Researcher: The target is a Coat F domain-containing protein from Bacillaceae: MTYHQLGAHEVLELHEVLCHSINVLNLFHLYEPHIRDQELKRIIKHQTQFMTNEYNQLVNITNVHSEIVEHNEQKDSTLDFEPRYGLDQPIQSYPKPFLRQLTDSDIASGMLNLHKTLAEKKLTSSLECADLSLREGLLQGVKNCADQAYEIFQYMNVRGYYQVPKLANQDDVLNQYQEAPDPNLFHNGLQS

The starting antibody Fv, with heavy (H:) and light (L:) chains each numbered sequentially, is: VH: EVQLVESGGGLVQPGGSLRLSCAASGFNIRYEDIHWVRQAPGKGLEWVASIHQFFKRTYYADSVKGRFTISADTSKNTAYLQMNSLRAEDTAVYYCARRGGEDGNYGLEYWGQGTLVTVSS VL: DIQMTQSPSSLSASVGDRVTITCRASQSIDNYVAWYQQKPGKAPKLLIYSTSSLQSGVPSRFSGSRSGTDFTLTISSLQPEDFATYYCQQDYTDYYTFGQGTKVEIK

Predicted structure:
């Protein structure tokens, strides 16, 4: 077995990403039998297949004879999505210490958070890479995690499981910022 | 508040066509399942069809497949049931309905008042 | 297709009686059963979803239970307003199936 040369820190970062990826895949497999909603079943099935292929490419990225195969993003269902903003009779949330069965809302929230945390790990690890192929592979993985998280958010938002609150007046916040001044023009009033 | 109002019922001859409307208010029809359920006079409830516009899913009871088409117009917040090749056994009050909002609740909580379709010579 | 066989088709009872209505699914459907009440000239009203969860505003005298593929609606002490027709319904699949109905009449 011949492996591509990497630094010690690169090998250890890749190790941590692979361990985290295994955990995410194992939890998705654990979730799937408990899903009630056919739409969430369709989502978890294609995300599990995509992440399995992505994991396998990472395992092979250090092989001298391997090439990086770029994954296509899962975007076809989002072209006409407009997020539902506002709270509509939100239900109080709490930990469920006596839960015997996870609900679809619980499972979708778990899937969303797993993508978010894996994206963070892949980004952090990519910043430690000297090898360009490994760096680009991990950065593409961040984008893939973000897109998959967004797909789950859309599902949750449509089903009312994730409601997005509004500010009463967001312009008060945003109007605190303006474009950077042109340095060559900032003295015009002082020269007069 | 969620409201559903059916319209378009009436008398039609066998083999004829009719389009029912389900006007929704209090929610966006693009993001909720809309169901049609019918009840023949003196008989029980029969599920007919459903649509979810965002997920692009439509489903039909075997008794109406190929004859009925469910659709929705998001800009009018209205669902439609196009009924073709009507038969005497299609005579019923037609309700539109929507599921409840609770996690795991797929029971039909919201119902319209119904519109009567009569198919007779 | 999943069939829901409801029994009895009708029953007579007095105010204060315990009433039990049964619905049998033609296959395993987990706990995905709802129960409805319908009064003449009115749309059905959801009573119970997911076998045993009471819909908001439904009195606690209504309860639901499951044994395998047999599902039961129970009214613990029948009230005058409970004389109506009751339906079970499966929501396990993308299509829905109703039982045939049970008419509860005053004795």
């Amino acid at each position: 077995m011949t492996y591509h040369q990497l630094g010690a820190h690169e090998v250890l970062e890749l190790h941590e990403v692979l361990c985290h990826s295994i955990n995410v895949l194992n939890l998705f497999h654990l979730y799937e039998p408990h899903i009630r909603d056919q739409e969430l079943k369709r989502i978890i099935k294609h995300q599990t297949q995509f992440m399995t292929n992505e994991y396998n490419q990472l395992v092979n990225i250090t092989n001298v004879h391997s090439e990086i195969v770029e994954h296509n993003e899962q975007k076809d269902s989002t072209l006409d999505f407009e997020p539902r903003y506002g709270l509509d009779q939100p239900i109080q949330s709490y930990p469920k210490p006596f839960l015997r069965q996870l609900t679809d809302s619980d499972i979708a929230s778990g899937m969303l958070n797993l993508h978010k945390t894996l994206a963070e790990k892949k980004l952090t690890s990519s910043l430690e890479c000297a090898d360009l192929s490994l760096r680009e592979g991990l950065l593409q993985g961040v984008k893939n995690c973000a897109d998959q998280a967004y797909e789950i958010f859309q599902y949750m938002n449509v089903r009312g499981y994730y409601q997005v609150p509004k500010l009463a007046n967001q312009d008060d916040v945003l109007n605190q910022y303006q474009e950077a001044p042109d340095p060559n023009l900032f003295h015009n009033g002082l020269q007069s | 508040e969620v409201q559903l109002v059916e319209s378009g019922g009436g008398l039609v001859q066998p083999g004829g066509s009719l389009r029912l409307s389900c006007a929704a208010s209090g929610f966006n029809i693009r993001y909720e399942d809309i169901h049609w359920v019918r009840q023949a006079p003196g008989k029980g409830l029969e599920w007919v069809a459903s649509i979810h516009q965002f997920f692009k899913r439509t489903y039909y009871a075997d008794s109406v497949k190929g004859r009925f088409t469910i659709s929705a117009d998001t800009s009018k917040n209205t669902a439609y049931l196009q009924m073709n090749s009507l038969r005497a056994e299609d005579t019923a009050v037609y309700y539109c309905a929507r599921r409840g909002g609770e996690d795991g609740n797929y029971g039909l909580e919201y119902w319209g008042q119904g519109t009567l379709v009569t198919v007779s010579s | 297709d999943i069939q829901m066989t409801q029994s009895p088709s009708s029953l007579s009872a007095s105010v204060g009686d315990r009433v039990t209505i049964t619905c049998r699914a033609s296959q395993s459907i987990d706990n995905y059963v709802a129960w409805y009440q319908q009064k003449p000239g009115k749309a059905p009203k959801l009573l119970i979803y997911s076998t045993s969860s009471l819909q908001s505003g439904v009195p606690s005298r209504f309860s639901g239970s499951r044994s395998g593929t047999d599902f039961t609606l129970t009214i613990s002490s029948l009230q005058p307003e409970d004389f109506a027709t009751y339906y079970c319904q499966q929501d396990y699949t993308d299509y829905y199936t109703f039982g045939q109905g049970t008419k509860v009449e005053i004795k």

Modeller: Every structure here, and every gain, loss or neutral effect, is a computational estimate rather than a measurement.

Researcher: What happens with H:Y31→R, H:F55→P and L:D91→Y together?

Modeller: Computed binding goes down sharply, and the mutant cannot be placed reliably. Originally, H:Y31 lies against target R84 and V158, H:F55 against target E39, Y155 and V158, and L:D91 forms a salt bridge with target R36. Losing those rings and that charge could each contribute.

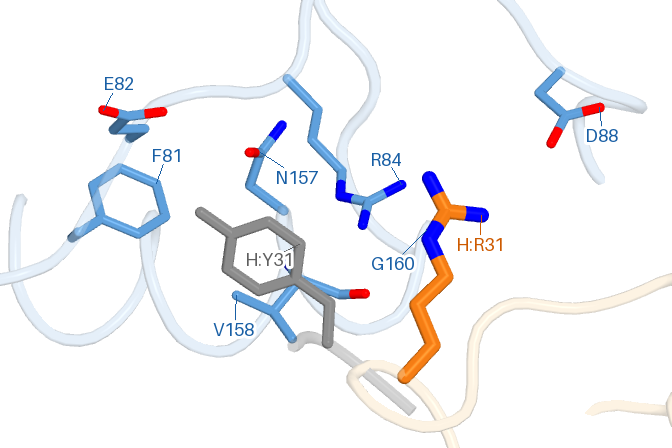
H:Y31→R near target E82, R84 and V158, with the old side chain gray, the new one orange and target residues blue. Dashes in these pictures mark polar contacts in a single prediction; the text follows the consensus of the predictions, so the two can differ.

Researcher: How about H:F54→Y, H:E102→G and H:G107→A?

Modeller: This mutant ranks higher and becomes the incumbent. In CDR-H2, H:Y54 keeps the phenylalanine's contacts with target F81 and V158. In CDR-H3, H:G102 brushes target I91, where glutamate had no stable contact, and position 107 stays uninvolved. H:R99 gains a hydrogen bond to target Y161 and H:D103 a salt bridge to target K96, while H:Y59 and L:D94 release target R42. The loop may settle better, but no single mutation can take the credit.

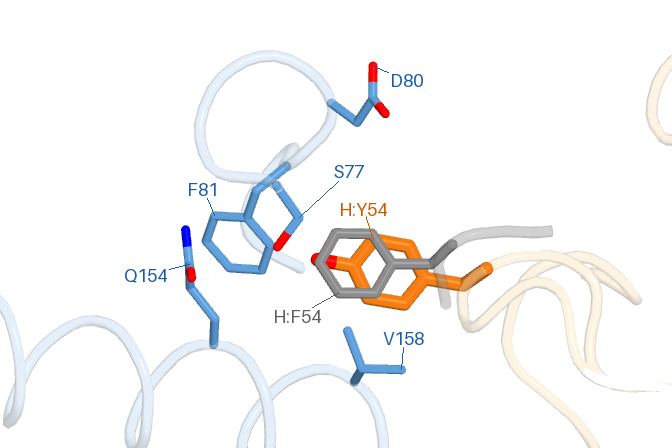
H:F54→Y beside target F81 and V158.

Researcher: And H:Y31→D alone?

Modeller: The predicted effect is negative. This CDR-H1 aspartate makes a salt bridge with target R84, but gives up the ring's packing against R84 and V158, and H:D103 loses its bridge to target K96. A broad aromatic surface seems worth more here than a complementary charge.

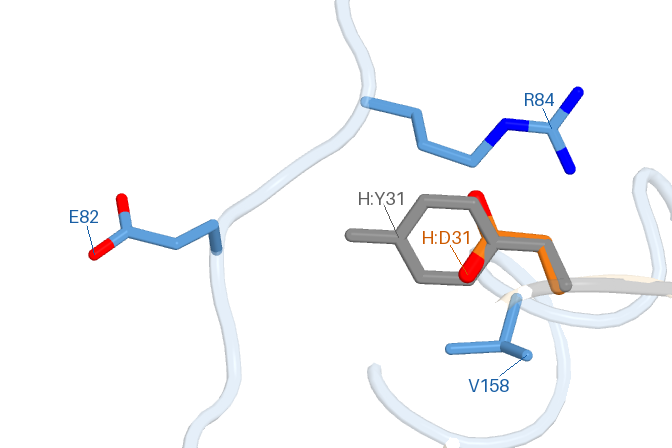
H:Y31→D with target E82, R84 and V158.

Researcher: Next, H:R30→D, H:E32→K and L:Y32→K?

Modeller: They are computed to be strongly unfavorable, with no dependable binding geometry. In the incumbent, H:R30 hydrogen-bonds to the backbone of target D80, H:E32 grazes target R84, and L:Y32 rests against target R36. Each replacement could put like charges near one another, although that remains an inference.

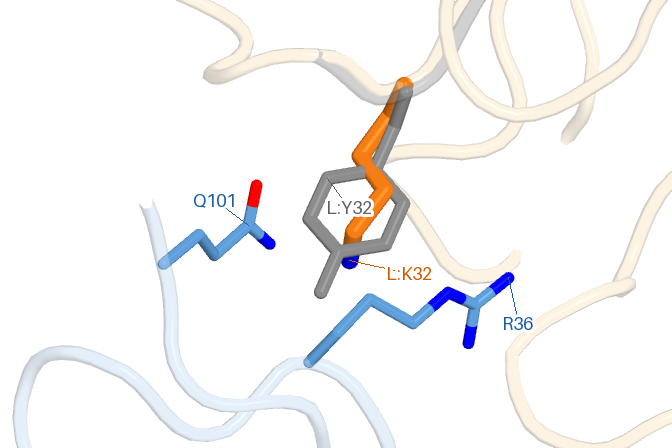
L:Y32→K, overlaid on the earlier design's pose, with target R36 and Q101.

Researcher: What do H:F55→W, H:Y59→H and L:Y96→H do?

Modeller: The mutant ranks lower. Tryptophan covers the same target residues as phenylalanine: E39, Y155, V158 and R159. H:H59 keeps a faint contact with target R42 but not Q38, and L:H96 loses the tyrosine's light touch on target R36. H:R99 also trades target Y161 for D37, and H:D103 lets go of target I91 and K96. The larger ring reaches nothing new, but may not be the cause.

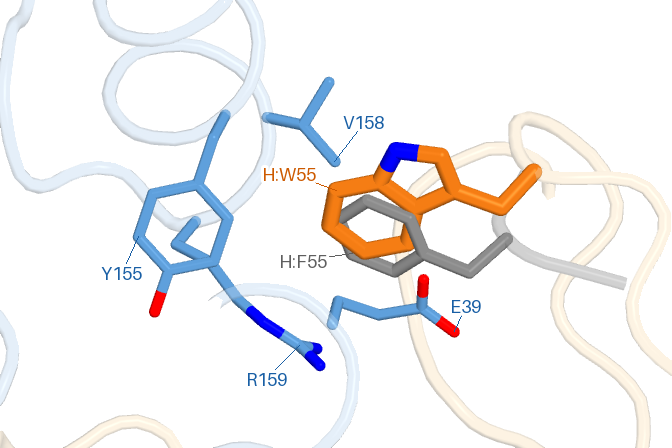
H:F55→W among target E39, Y155, V158 and R159.

Researcher: Consider H:Y54→L, H:R99→S and H:D103→Y.

Modeller: That is expected to reduce affinity greatly, and the placement is too uncertain to read new contacts. It removes the ring against target F81 and V158, the arginine bonded to target Y161, and the aspartate engaging target T103 and K96. Disturbing CDR-H2 and CDR-H3 together is probably too much.

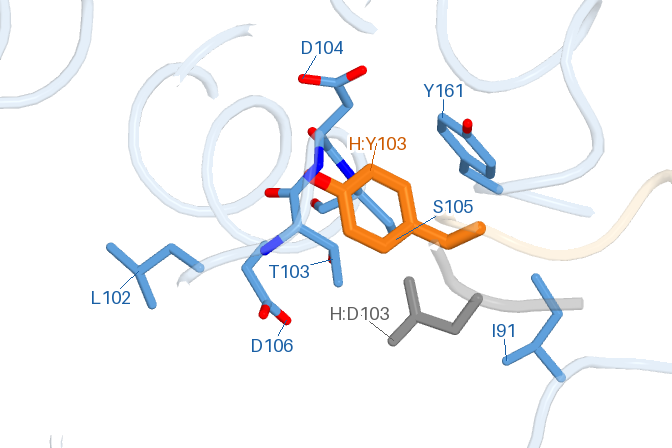
H:D103→Y, overlaid on the earlier design's pose, near target I91, T103 and Y161.

Researcher: In the light chain, what about L:D30→W, L:Y32→K and L:S52→L?

Modeller: The predicted effect is strongly negative. Position 30 switches from target Q101 to R36, and position 52 has no stable contact either way. L:K32 still lies against R36, but sets a positive charge where an aromatic ring suited the arginine. Both mutants with this lysine fare badly, which suggests repulsion without isolating it.

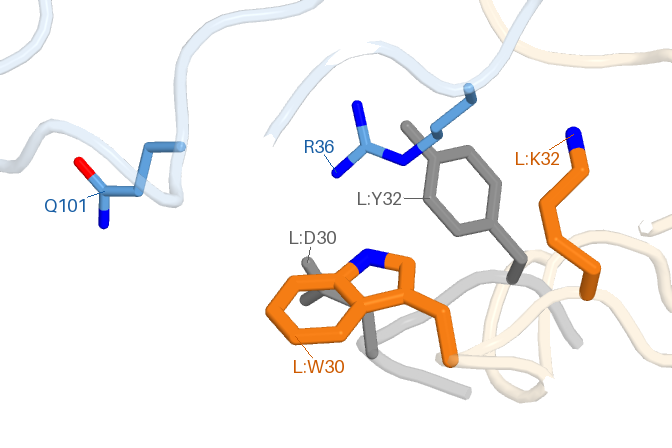
L:Y32→K and L:D30→W with target R36 and Q101.

Researcher: And H:R99→Y by itself?

Modeller: Computed binding goes down. The arginine sits close to the like-charged target R159, yet hydrogen-bonds to target Y161. Tyrosine does neither and only skims target R36. The binder shifts, and although contacts form elsewhere, H:D103 loses target I91 and K96. The arginine may help hold CDR-H3 in position.

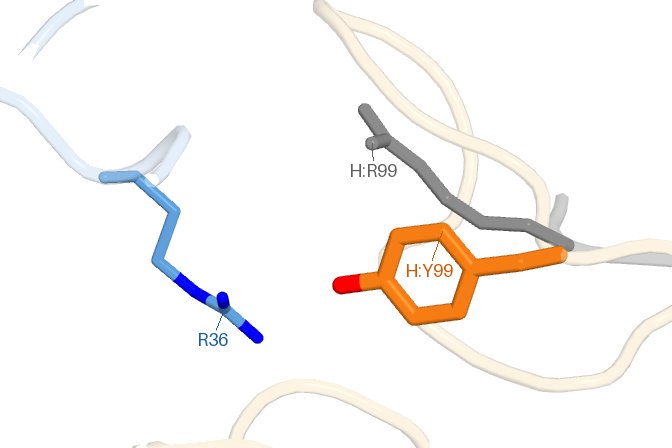
H:R99→Y near target R36, with the old binder overlaid on the new pose.

Researcher: What does H:G101→R do?

Modeller: It is computed to be favorable, and this mutant is the new incumbent. Glycine only grazes target I91, while the CDR-H3 arginine comes near target R84, a like charge. Those contacts do not explain the gain. Target D88 is in the vicinity and might offset the charge, but no bond to it appears in this mutant.

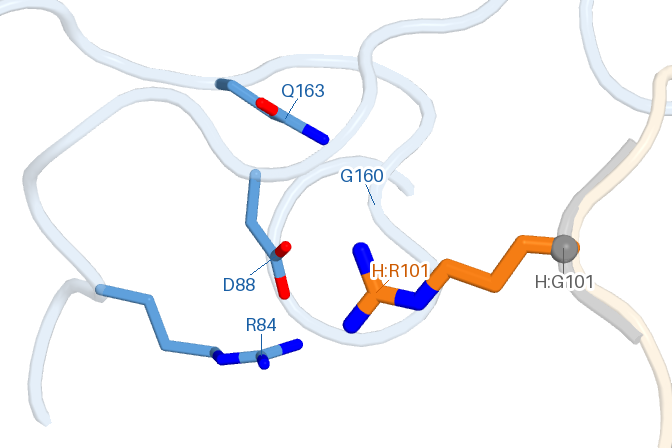
H:G101→R with target R84, D88, G160 and Q163.

Researcher: How does L:Y96→W fare?

Modeller: It ranks far lower. The tyrosine's marginal contact with target R36 disappears. So do the L:T93 backbone hydrogen bond and L:D94 salt bridge to R36, and H:Y106 replaces H:R99 as the partner of target Y161. Since histidine also features in a lower-ranked mutant, tyrosine may have the particular shape that supports CDR-L3.

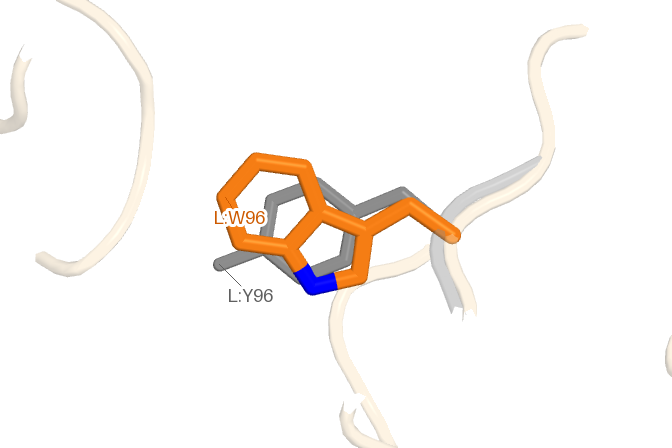
L:Y96→W, with the old binder overlaid on the new pose and no target residue close enough to draw.

Researcher: And H:F55→V?

Modeller: The predicted effect is large and negative. Valine retains target E39 but no longer reaches Y155, V158 or R159, and nearby H:R57 stops packing against E39. Being hydrophobic is apparently not enough, as this helical patch seems to need a ring's reach.

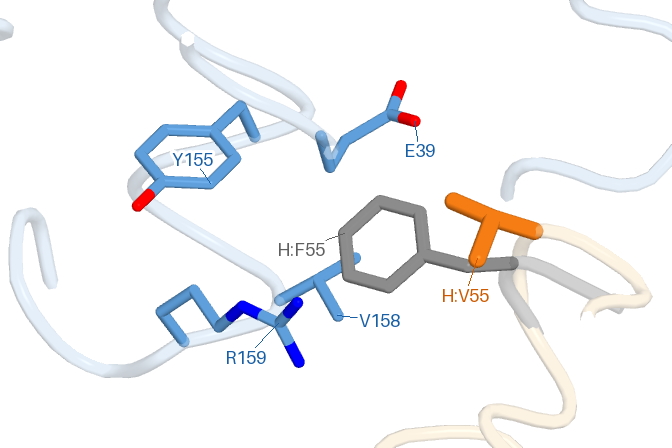
H:F55→V with target E39, Y155, V158 and R159.

Researcher: What about H:Y110→V?

Modeller: Computed binding is essentially unchanged, so the incumbent stays. At the end of CDR-H3, tyrosine only brushes target Q89, and valine makes no lasting contact. Such a peripheral ring appears to contribute little.

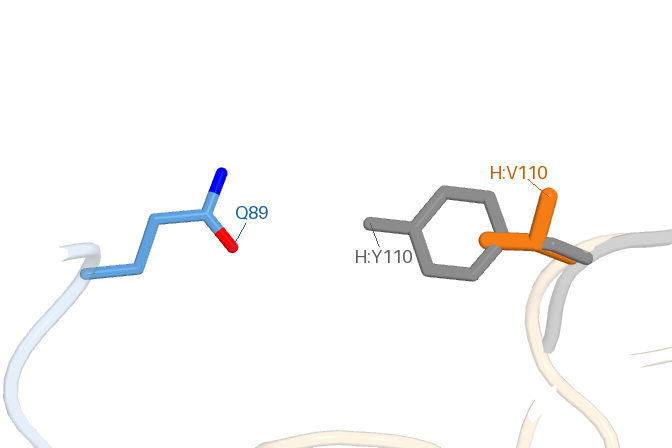
H:Y110→V near target Q89.

Researcher: Take H:E32→P, H:D103→Y and H:Y106→R.

Modeller: These are expected to reduce affinity substantially. Proline loses a faint contact with target R84. H:Y103 lies against target I91, S105 and Y161, but forfeits the T103 hydrogen bond and K96 salt bridge. H:R106 stays against target R36 and pairs with D37, while dropping the tyrosine's hydrogen bond to D104. The new contacts seem not to repay the lost polar ones, though proline could also distort CDR-H1.

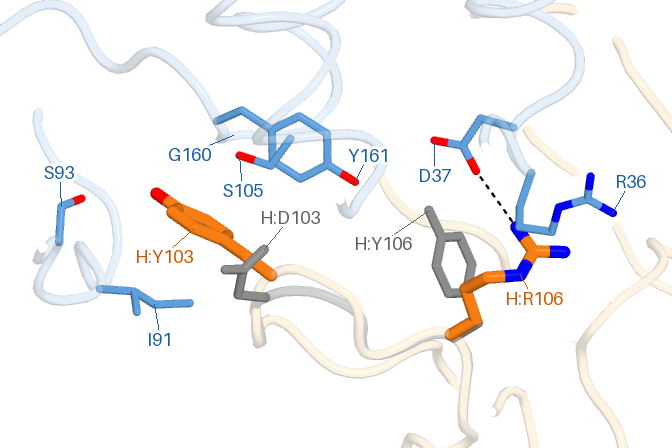
H:D103→Y and H:Y106→R with target R36, D37, I91, S105 and Y161.

Researcher: And H:G102→A?

Modeller: The predicted effect is neutral, and glycine is kept. Its slight contact with target I91 vanishes, and alanine makes none of its own. The loop seems to tolerate either small residue.

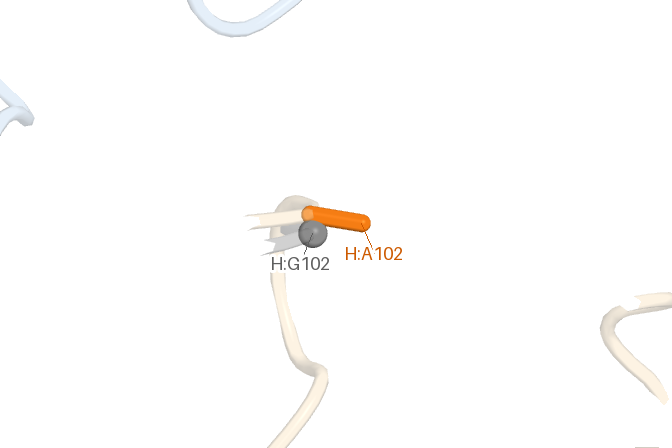
H:G102→A, with no target residue close enough to draw.

Researcher: What comes of L:Y92→K?

Modeller: It ranks about level, leaving the incumbent in place. Both side chains only skim target R36, perhaps too lightly for the charge to matter. New contacts elsewhere, including a salt bridge from H:K56 to target D80, bring no net benefit.

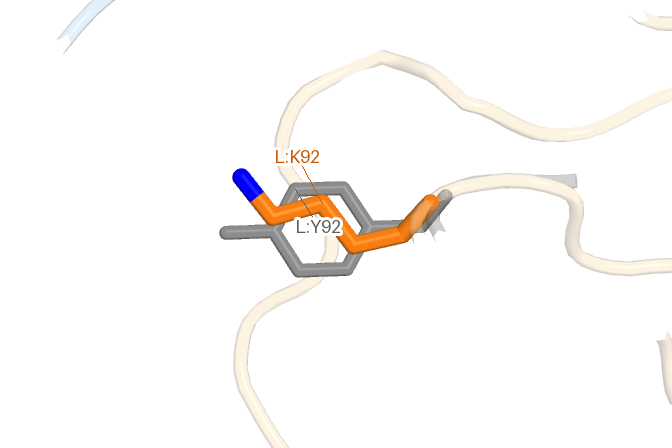
L:Y92→K, with no target residue near enough to show.

Researcher: How about H:H52→N, L:Y32→F and L:D94→G?

Modeller: Computed binding goes down. Position 52 keeps a light contact with target R159 but loses V158, and L:F32 rests against target R36 as tyrosine does. L:G94 gives up the salt bridge to R36 and merely grazes target Q38. That lost charge is a plausible cause, though not an isolated one.

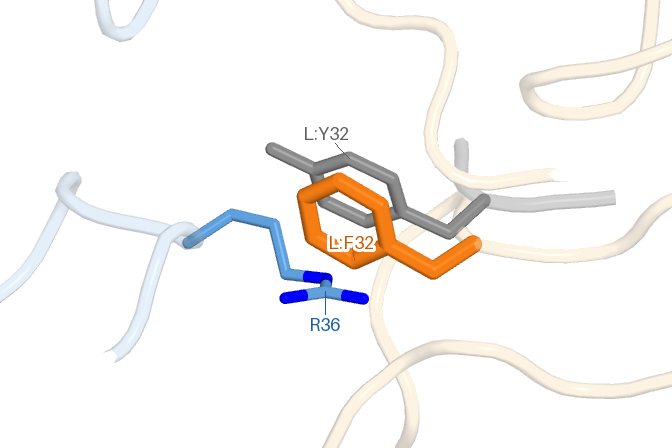
L:Y32→F against target R36.

Researcher: Which design is best overall?

Modeller: The incumbent carrying H:F54→Y, H:G101→R, H:E102→G and H:G107→A. It ranks far higher than the start, with a confidently predicted interface: VH: EVQLVESGGGLVQPGGSLRLSCAASGFNIRYEDIHWVRQAPGKGLEWVASIHQYFKRTYYADSVKGRFTISADTSKNTAYLQMNSLRAEDTAVYYCARRGRGDGNYALEYWGQGTLVTVSS VL: DIQMTQSPSSLSASVGDRVTITCRASQSIDNYVAWYQQKPGKAPKLLIYSTSSLQSGVPSRFSGSRSGTDFTLTISSLQPEDFATYYCQQDYTDYYTFGQGTKVEIK

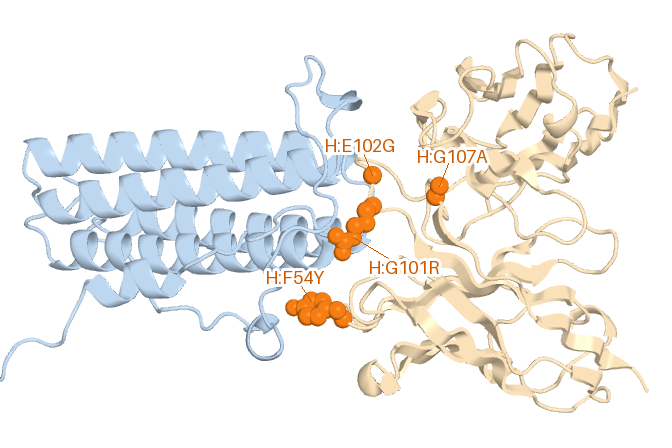
The final complex, with the target pale blue, the binder pale orange and side chains that differ from the start as orange spheres.

Researcher: So what does this target want from a binder?

Modeller: The predictions favor aromatic rings around target V158: H:Y31 toward R84, H:Y54 toward F81, and H:F55 across E39, Y155 and R159. Complementary charges flank them, with H:D33 meeting target R159 and H:R57 meeting target E39.

In CDR-H3, they favor H:R99 bonded to target Y161, H:D103 engaging target T103 and K96, a small residue at 102, and arginine at 101, whose benefit remains unexplained. Target R36 is the other focus, held by the rings of H:Y106 and L:Y32, the charge of L:D94, and backbone hydrogen bonds from L:D91 and L:T93.

The predictions argue against shrinking H:F55, trading H:Y31 for an acid, replacing H:R99 with tyrosine or enlarging L:Y96. Less certainly, they disfavor lysine at L:32 and tyrosine at H:103. The peripheral H:Y110 and L:Y92 appear more forgiving.